# Editing a nanobody against CheW

The target is the purine-binding chemotaxis protein CheW from Soehngenia longivitae: MVQVIVFSLNNKLFAIPTNKVSEITKSVASIKVPNAPYWVEGLINLRGNVVTLLNLSKILSIDDGLCYNSIIILNYEDDLLGLLVDNVEQVLDIKEERIQILKKEDNQNIMGIIDIDNNIINVLDIEKLIGQIENKA

The starting nanobody, numbered sequentially: QVQLAESGGGLVQPGGSLRLSCSASGGSSPILTWGWYRQAPGKQRELVASIKVIGSGETNYADSVKGRFTISRDNVEKRVYLEMNNLKPEDTAVYYCNAENQDGEYWGQGTQVTVSS

Here is the predicted structure of the unmutated complex.
């Protein structure tokens, strides 16, 4: 069994494993960071902790989000990072064999898909995603 | 928005057991934390137990119920349970289901638990 968070971004469904997820919160206004990469939305204050907020649509090079209602907070290398998404839809416990593994292609951050009730959910490789951000900075 | 429905309360003798259940319906965001609270006459509402939905299901218990009560959840059915064993008269209270998502906190109407000989 693996637990995933399912979220939406521009009417597409994505999922990430929860093992790196600290919490999910409602979006708040961010403070812009001068000269930051374009995929940095800004900084937010999470109960006294400064968290860098990343715009996931820009990281994935897909169309802009529609409403940006939710933030997924990740634990990464002893730091907190925020991912700005449209909505968090579900927290699912699924069998690992339900994840259909895709051949990796260059610049794709999708490790597999889940098909639930005729909805395709793209499972992101969060470690690869973050590694690509570090190389582009 | 989110609506919570409790069941399982009742009258039981000291040393007995009850199982509370709560289900959630409605709302646009998933529940992230479940809780059971209780309020006895003349006392403030107190946390009895909580469980997180994300991860392995981190739990927290009031000292007065540790070892006797067990909280559990079913993420698929959007339910939370409280298994209450070795009940004592001081456990007599109205028990409230609580749920939290990104948009806020939600409460059930409460279910009475009475422990009396």
């Amino acid at each position: 069994m693996v637990q995933v968070i399912v979220f939406s971004l521009n009417n597409k469904l994505f999922a990430i494993p929860t093992n790196k997820v600290s919490e999910i919160t409602k979006s708040v206004a961010s403070i812009k960071v001068p000269n930051a990469p374009y995929w940095v939305e800004g900084l937010i204050n999470l109960r006294g902790n400064v968290v860098t907020l990343l715009n996931l649509s820009k990281i994935l090079s897909i169309d802009d989000g529609l409403c940006y209602n939710s933030i997924i907070i990740l634990n990464y290398e002893d730091d907190l990072l925020g991912l700005l998404v449209d909505n968090v839809e579900q927290v699912l416990d699924i069998k690992e064999e339900r994840i259909q593994i895709l051949k990796k292609e260059d610049n794709q951050n999708i490790m597999g898909i889940i098909d639930i009730d005729n909805n395709i959910i793209n499972v992101l490789d969060i470690e690869k995603l973050i590694g690509q951000i570090e190389n582009k900075a | 928005q989110v609506q919570l429905a409790e069941s399982g309360g009742g009258l039981v003798q000291p040393g007995g057991s009850l199982r509370l259940s709560c289900s959630a319906s409605g709302g646009s965001s998933p529940i992230l934390t479940w809780g059971w609270y209780r309020q006895a006459p003349g006392k403030q509402r107190e946390l009895v137990a909580s469980i997180k939905v994300i991860g392995s299901g981190e739990t927290n218990y009031a000292d007065s119920v540790k070892g006797r009560f067990t909280i559990s959840r079913d993420n698929v059915e959007k339910r939370v349970y409280l298994e209450m064993n070795n009940l004592k008269p001081e456990d007599t209270a109205v028990y409230y289901c609580n749920a939290e998502n990104q948009d806020g906190e939600y409460w059930g109407q409460g279910t009475q638990v009475t422990v009396s000989s």

Every structure and effect on binding described here comes from computation rather than experiment.

## Mutant 1: L32F

Problem: What does L32F do in the binder's CDR1?

Solution: The mutant is more likely to bind, by the model. Leucine touches only target I24, whereas phenylalanine also reaches T25 and V88, so the ring probably fills this largely nonpolar patch better. Elsewhere, binder K52 gains a salt bridge to target E23, though near the positive R47, and binder N75 loses its hydrogen bond to target D93. This mutant becomes the parent.

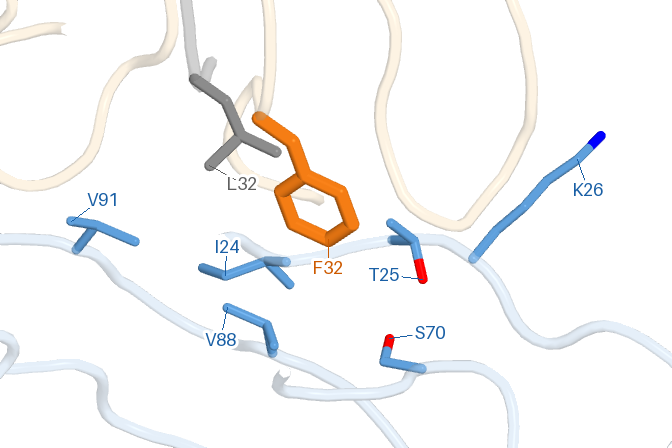
L32F beside target I24, T25 and V88, with the old side chain gray, the new one orange and target residues blue. Here and below, any dashes link polar atoms that lie close in one sampled model; the text follows the consensus of the predictions, so the two can differ.

## Mutant 2: P30S

Problem: How does P30S, also in CDR1, fare?

Solution: Predicted binding becomes far less likely, and the parent stays. Proline rests against target V88, E89 and Q90. Serine still touches Q90 but meets the other two through backbone hydrogen bonds, which may not repay the loss of proline's packing and rigidity.

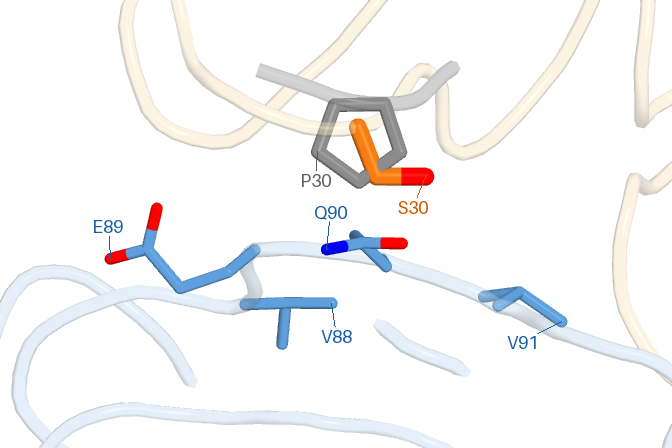
P30S beside target V88, E89 and Q90.

## Mutant 3: F32W

Problem: What follows when F32W enlarges the ring?

Solution: The model finds this mutant far less likely to bind, so F32 remains. Tryptophan keeps target I24 and T25 but trades V88 for K26, and binder K52 stops packing against target E23. The larger ring may fit the patch awkwardly.

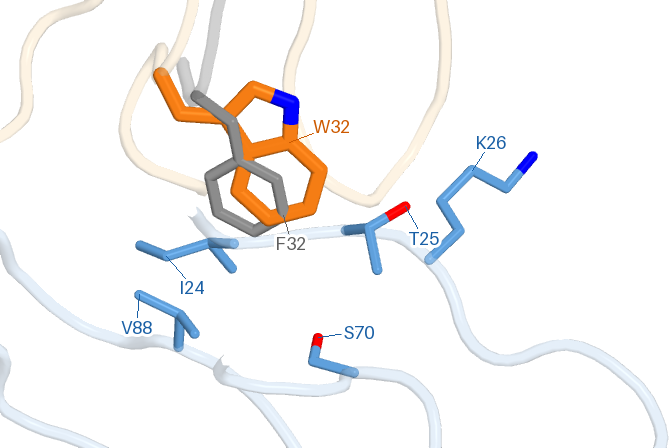
F32W with target I24, T25, K26 and V88.

## Mutant 4: G55R

Problem: What does G55R change in CDR2?

Solution: Binding is more likely, by the model. Arginine keeps glycine's backbone hydrogen bond to target Q3, packs against that residue and forms a salt bridge with target D93. Its reach and complementary charge plausibly explain the gain. Nearby, binder I54 picks up target I5 and T18, and binder S56 hydrogen-bonds to the backbone of target V21. The parent now carries L32F and G55R.

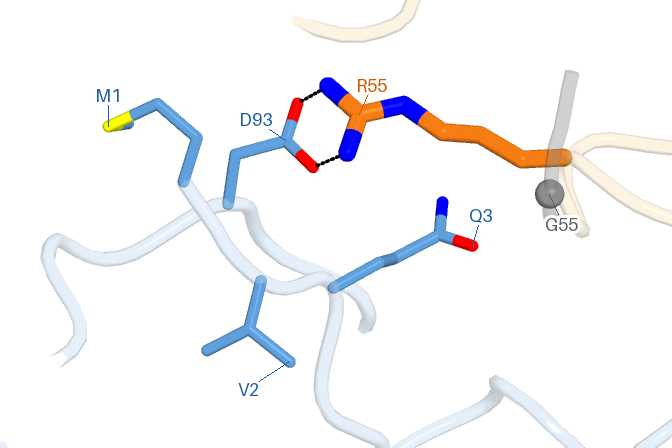
G55R beside target Q3 and D93.

## Mutant 5: Q102L

Problem: How does Q102L in CDR3 compare with the parent?

Solution: It is predicted to be far less likely to bind and is dropped. Glutamine lies against target N69, N87 and V88, hydrogen-bonding to S70, N87 and the V88 backbone. Leucine's side chain cannot make those bonds, a likely cause, although the mutant has no reliable pose to inspect.

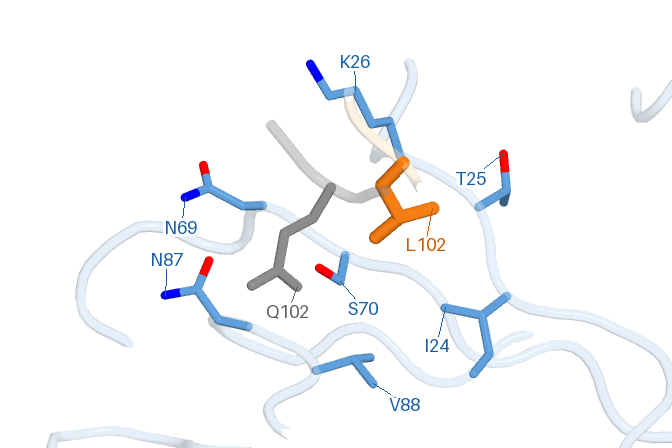
Q102L near target N69, S70, N87 and V88.

## Mutant 6: Q102F

Problem: What about an aromatic ring here, with Q102F?

Solution: Modelled binding is far less likely, and Q102 stays. The binder cannot be placed with confidence. Phenylalanine offers more nonpolar surface, but that presumably cannot replace glutamine's hydrogen bonds to target S70, N87 and V88.

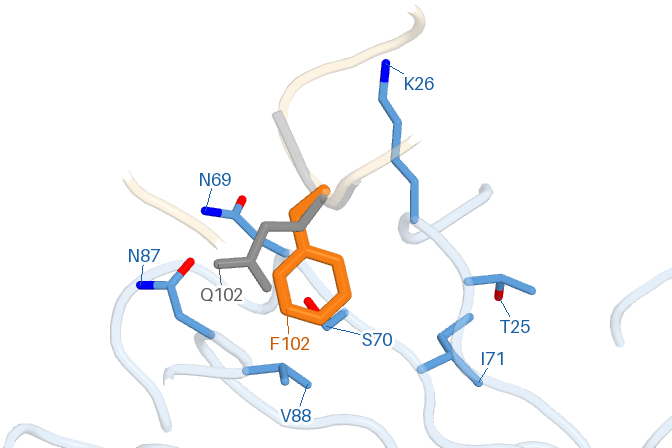
Q102F laid onto the parent's pose, near target S70, N87 and V88.

## Mutant 7: F32L

Problem: With binder R55 in place, what does the reversal F32L do?

Solution: It leaves the nanobody far less likely to bind, by the model. Leucine holds target I24 but loses T25 and V88, the pose shifts, and binder K52 leaves target E23. The parent keeps phenylalanine, which seems to help set the binder's orientation.

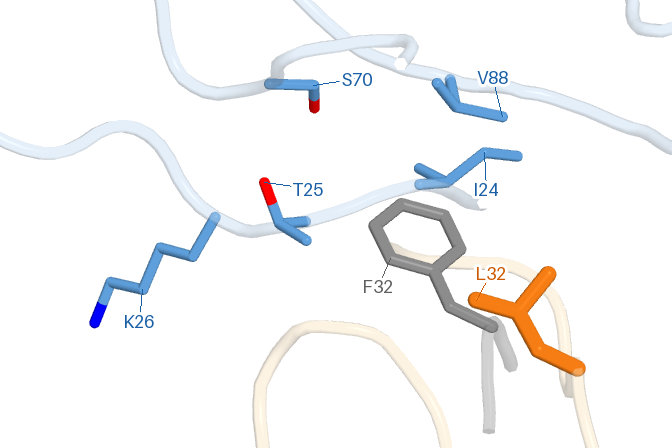
F32L with target I24, T25 and V88.

## Mutant 8: I54L

Problem: What comes of swapping isomers in CDR2, with I54L?

Solution: The model makes binding less likely, so I54 is retained. Both side chains touch target T18, V21, E23 and I24, but leucine exchanges target I5 for the polar S22. Isoleucine's branching probably suits this surface better, even though binder R55 gains a hydrogen bond to the backbone of target M1.

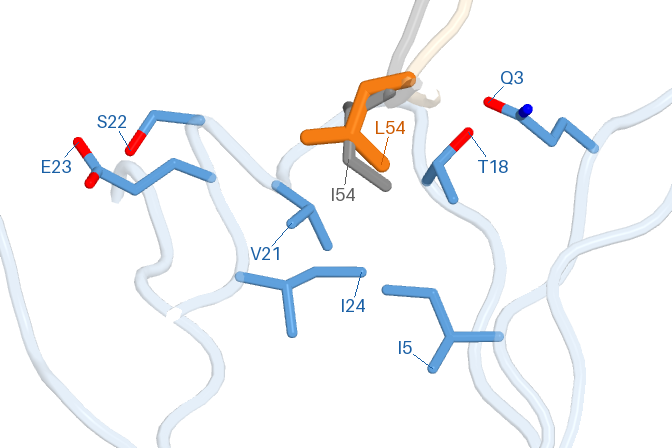
I54L among target I5, T18, V21, S22 and I24.

## Mutant 9: F32W

Problem: How does F32W behave now that the parent carries R55?

Solution: Once more, predicted binding is far less likely, and the edit is dropped. This time tryptophan keeps target I24, T25 and V88 and adds K26 and S70, while binder I54 loses target E23. These contacts do not readily explain so large a decline.

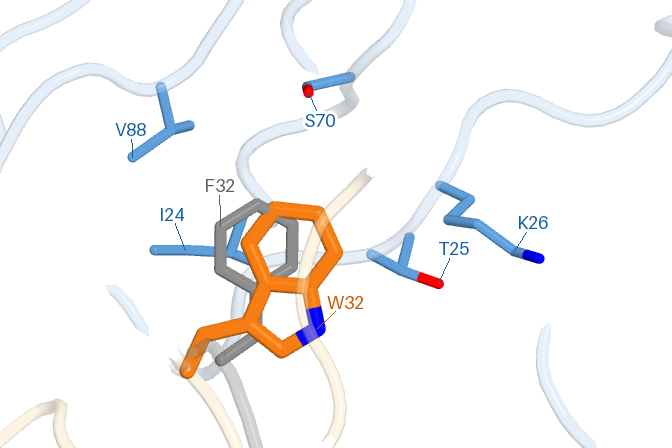
F32W with target I24, T25, K26, S70 and V88.

## Mutant 10: Q102T

Problem: What does Q102T, a shorter polar side chain, bring?

Solution: This mutant is far less likely to bind, by the model, and the parent stands. Its pose is uncertain. Threonine can form hydrogen bonds, but may be too short to span target S70, N87 and V88 as glutamine does.

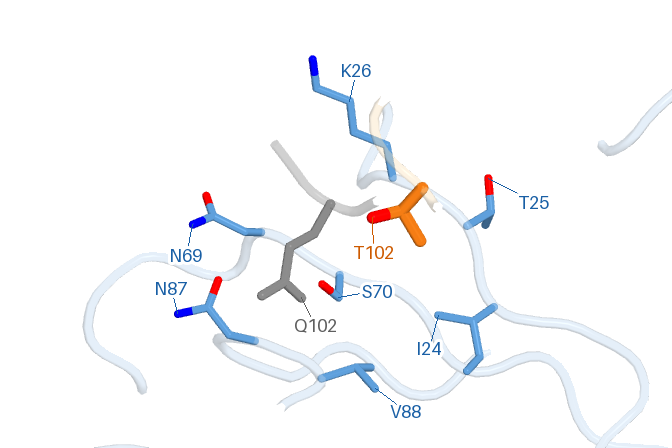
Q102T near target S70, N87 and V88.

## Mutant 11: I54N

Problem: What happens when I54N introduces an amide?

Solution: The computed likelihood of binding falls sharply, so I54 stays. No dependable pose emerges. Asparagine is similar in size to isoleucine, but its polarity probably sits poorly against target I5, V21 and I24.

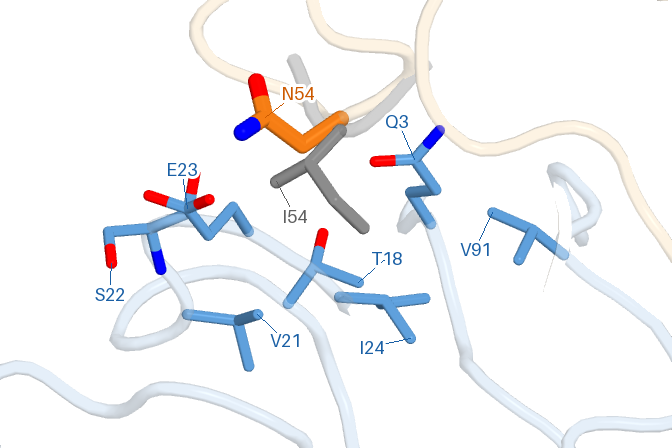
I54N laid onto the parent's pose, near target T18, V21 and I24.

## Mutant 12: P30K

Problem: How does P30K, adding positive charge, fare?

Solution: The model rates it far less likely to bind, and P30 remains. Lysine might in principle pair with target E89, but no trustworthy pose supports that. As with serine, losing proline's rigid ring against target V88, E89 and Q90 may be the cost.

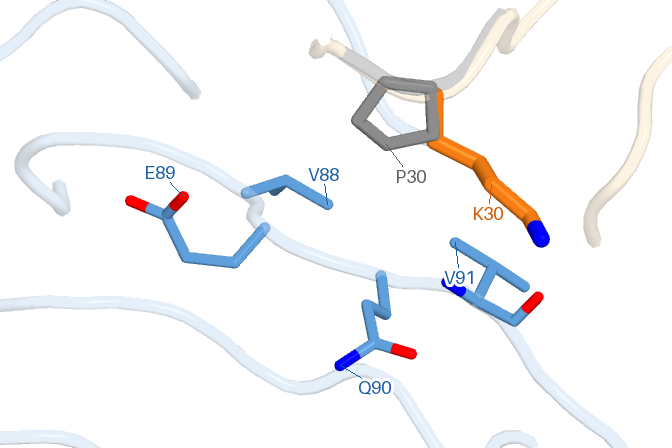
P30K laid onto the parent's pose, beside target V88, E89 and Q90.

## Mutant 13: G57E

Problem: What is the effect of G57E in CDR2?

Solution: Binding is predicted to be less likely, so the parent keeps glycine. Glycine only grazes target S22, and glutamate finds no lasting partner. Binder S56 loses its hydrogen bond to the backbone of target V21, suggesting that the edit disturbs the loop.

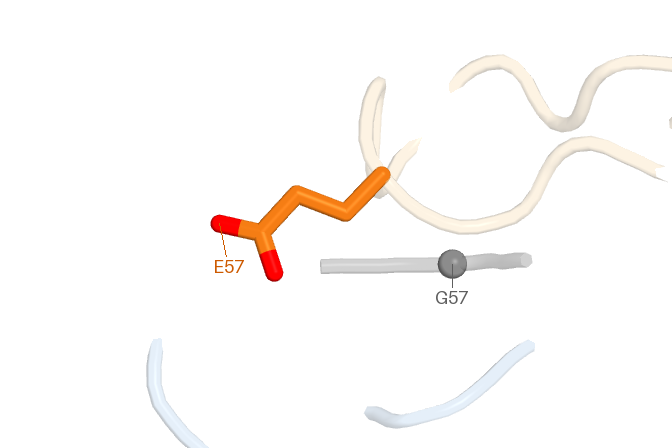
G57E, with the parent laid onto the new pose and no target residue close enough to draw.

## Mutant 14: F32M

Problem: What does a flexible chain do in place of the ring, with F32M?

Solution: By the model, the mutant is far less likely to bind, and F32 stays. Methionine touches target I24 and V91 but gives up T25 and V88. The binder shifts, and its K52 and I54 both lose target E23. Nonpolar character alone appears insufficient here.

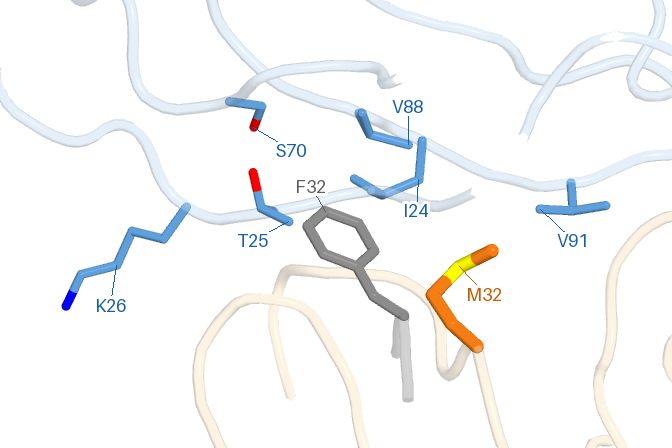
F32M with target I24, T25, V88 and V91.

## Mutant 15: Q102S

Problem: How does the small hydroxyl side chain of Q102S compare?

Solution: Expected binding is far less likely, and the edit is discarded. Serine only brushes target K26 and S70, and glutamine's hydrogen bonds are gone. With the other edits here, this suggests that both length and polarity matter.

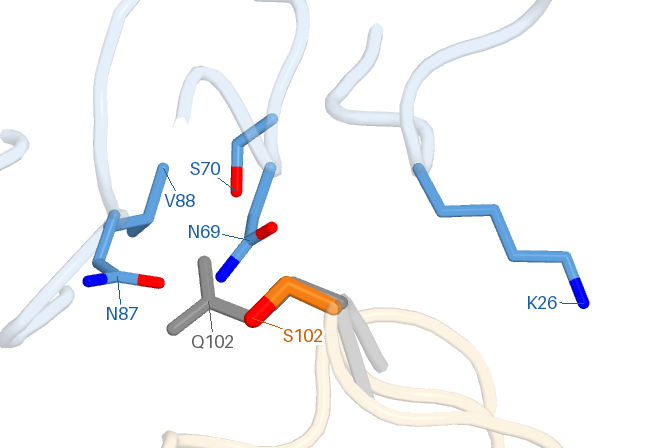
Q102S near target K26, S70 and N87.

## Mutant 16: K52E

Problem: What does reversing a CDR2 charge with K52E do?

Solution: The mutant is less likely to bind, by the model, so K52 stays. Lysine lies against target E23, close to the like-charged R47, while glutamate makes no stable contact, perhaps because E23 repels it. Binder R55 gains target T18 and V21 but loses its D93 salt bridge, and binder S56 loses its bond to target V21.

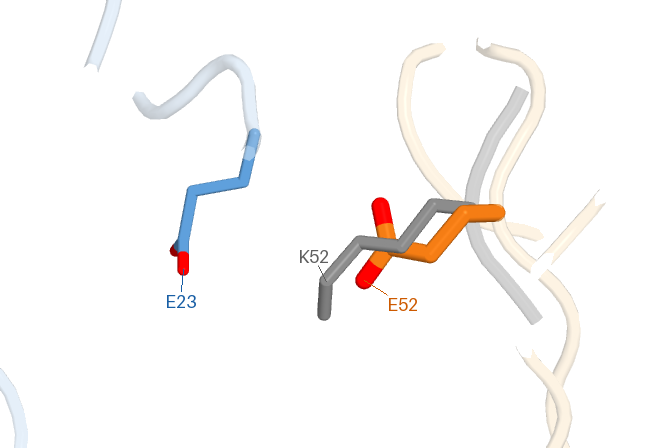
K52E beside target E23.

## What CheW wants from a binder

The best design carries L32F and G55R and is predicted to be far more likely to bind than the starting nanobody: QVQLAESGGGLVQPGGSLRLSCSASGGSSPIFTWGWYRQAPGKQRELVASIKVIRSGETNYADSVKGRFTISRDNVEKRVYLEMNNLKPEDTAVYYCNAENQDGEYWGQGTQVTVSS

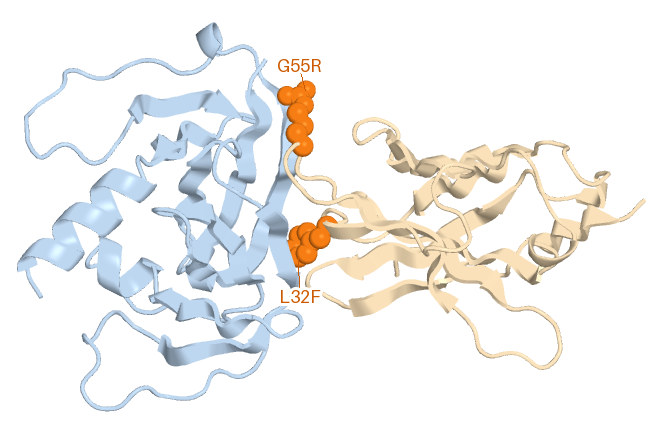
The final complex, with the target pale blue, the binder pale orange and the side chains from L32F and G55R as orange spheres.

The predictions favor closely fitted nonpolar side chains at three binder positions: proline at 30 against target V88, E89 and Q90, phenylalanine at 32 across target I24, T25 and V88, and isoleucine at 54 against target I5, V21 and I24.

Around these, they favor long polar side chains: glutamine at 102 to hydrogen-bond with target S70, N87 and V88, arginine at 55 to reach target Q3 and D93, and lysine at 52 beside target E23. Binder V53 and S56 add hydrogen bonds to target Q3 and V21, respectively, though neither is edited here.

On the binder, the predictions argue against a larger ring or an aliphatic chain at 32, altered branching or an amide at 54, serine or lysine at 30, short or nonpolar residues at 102, and glutamate at 52 or 57.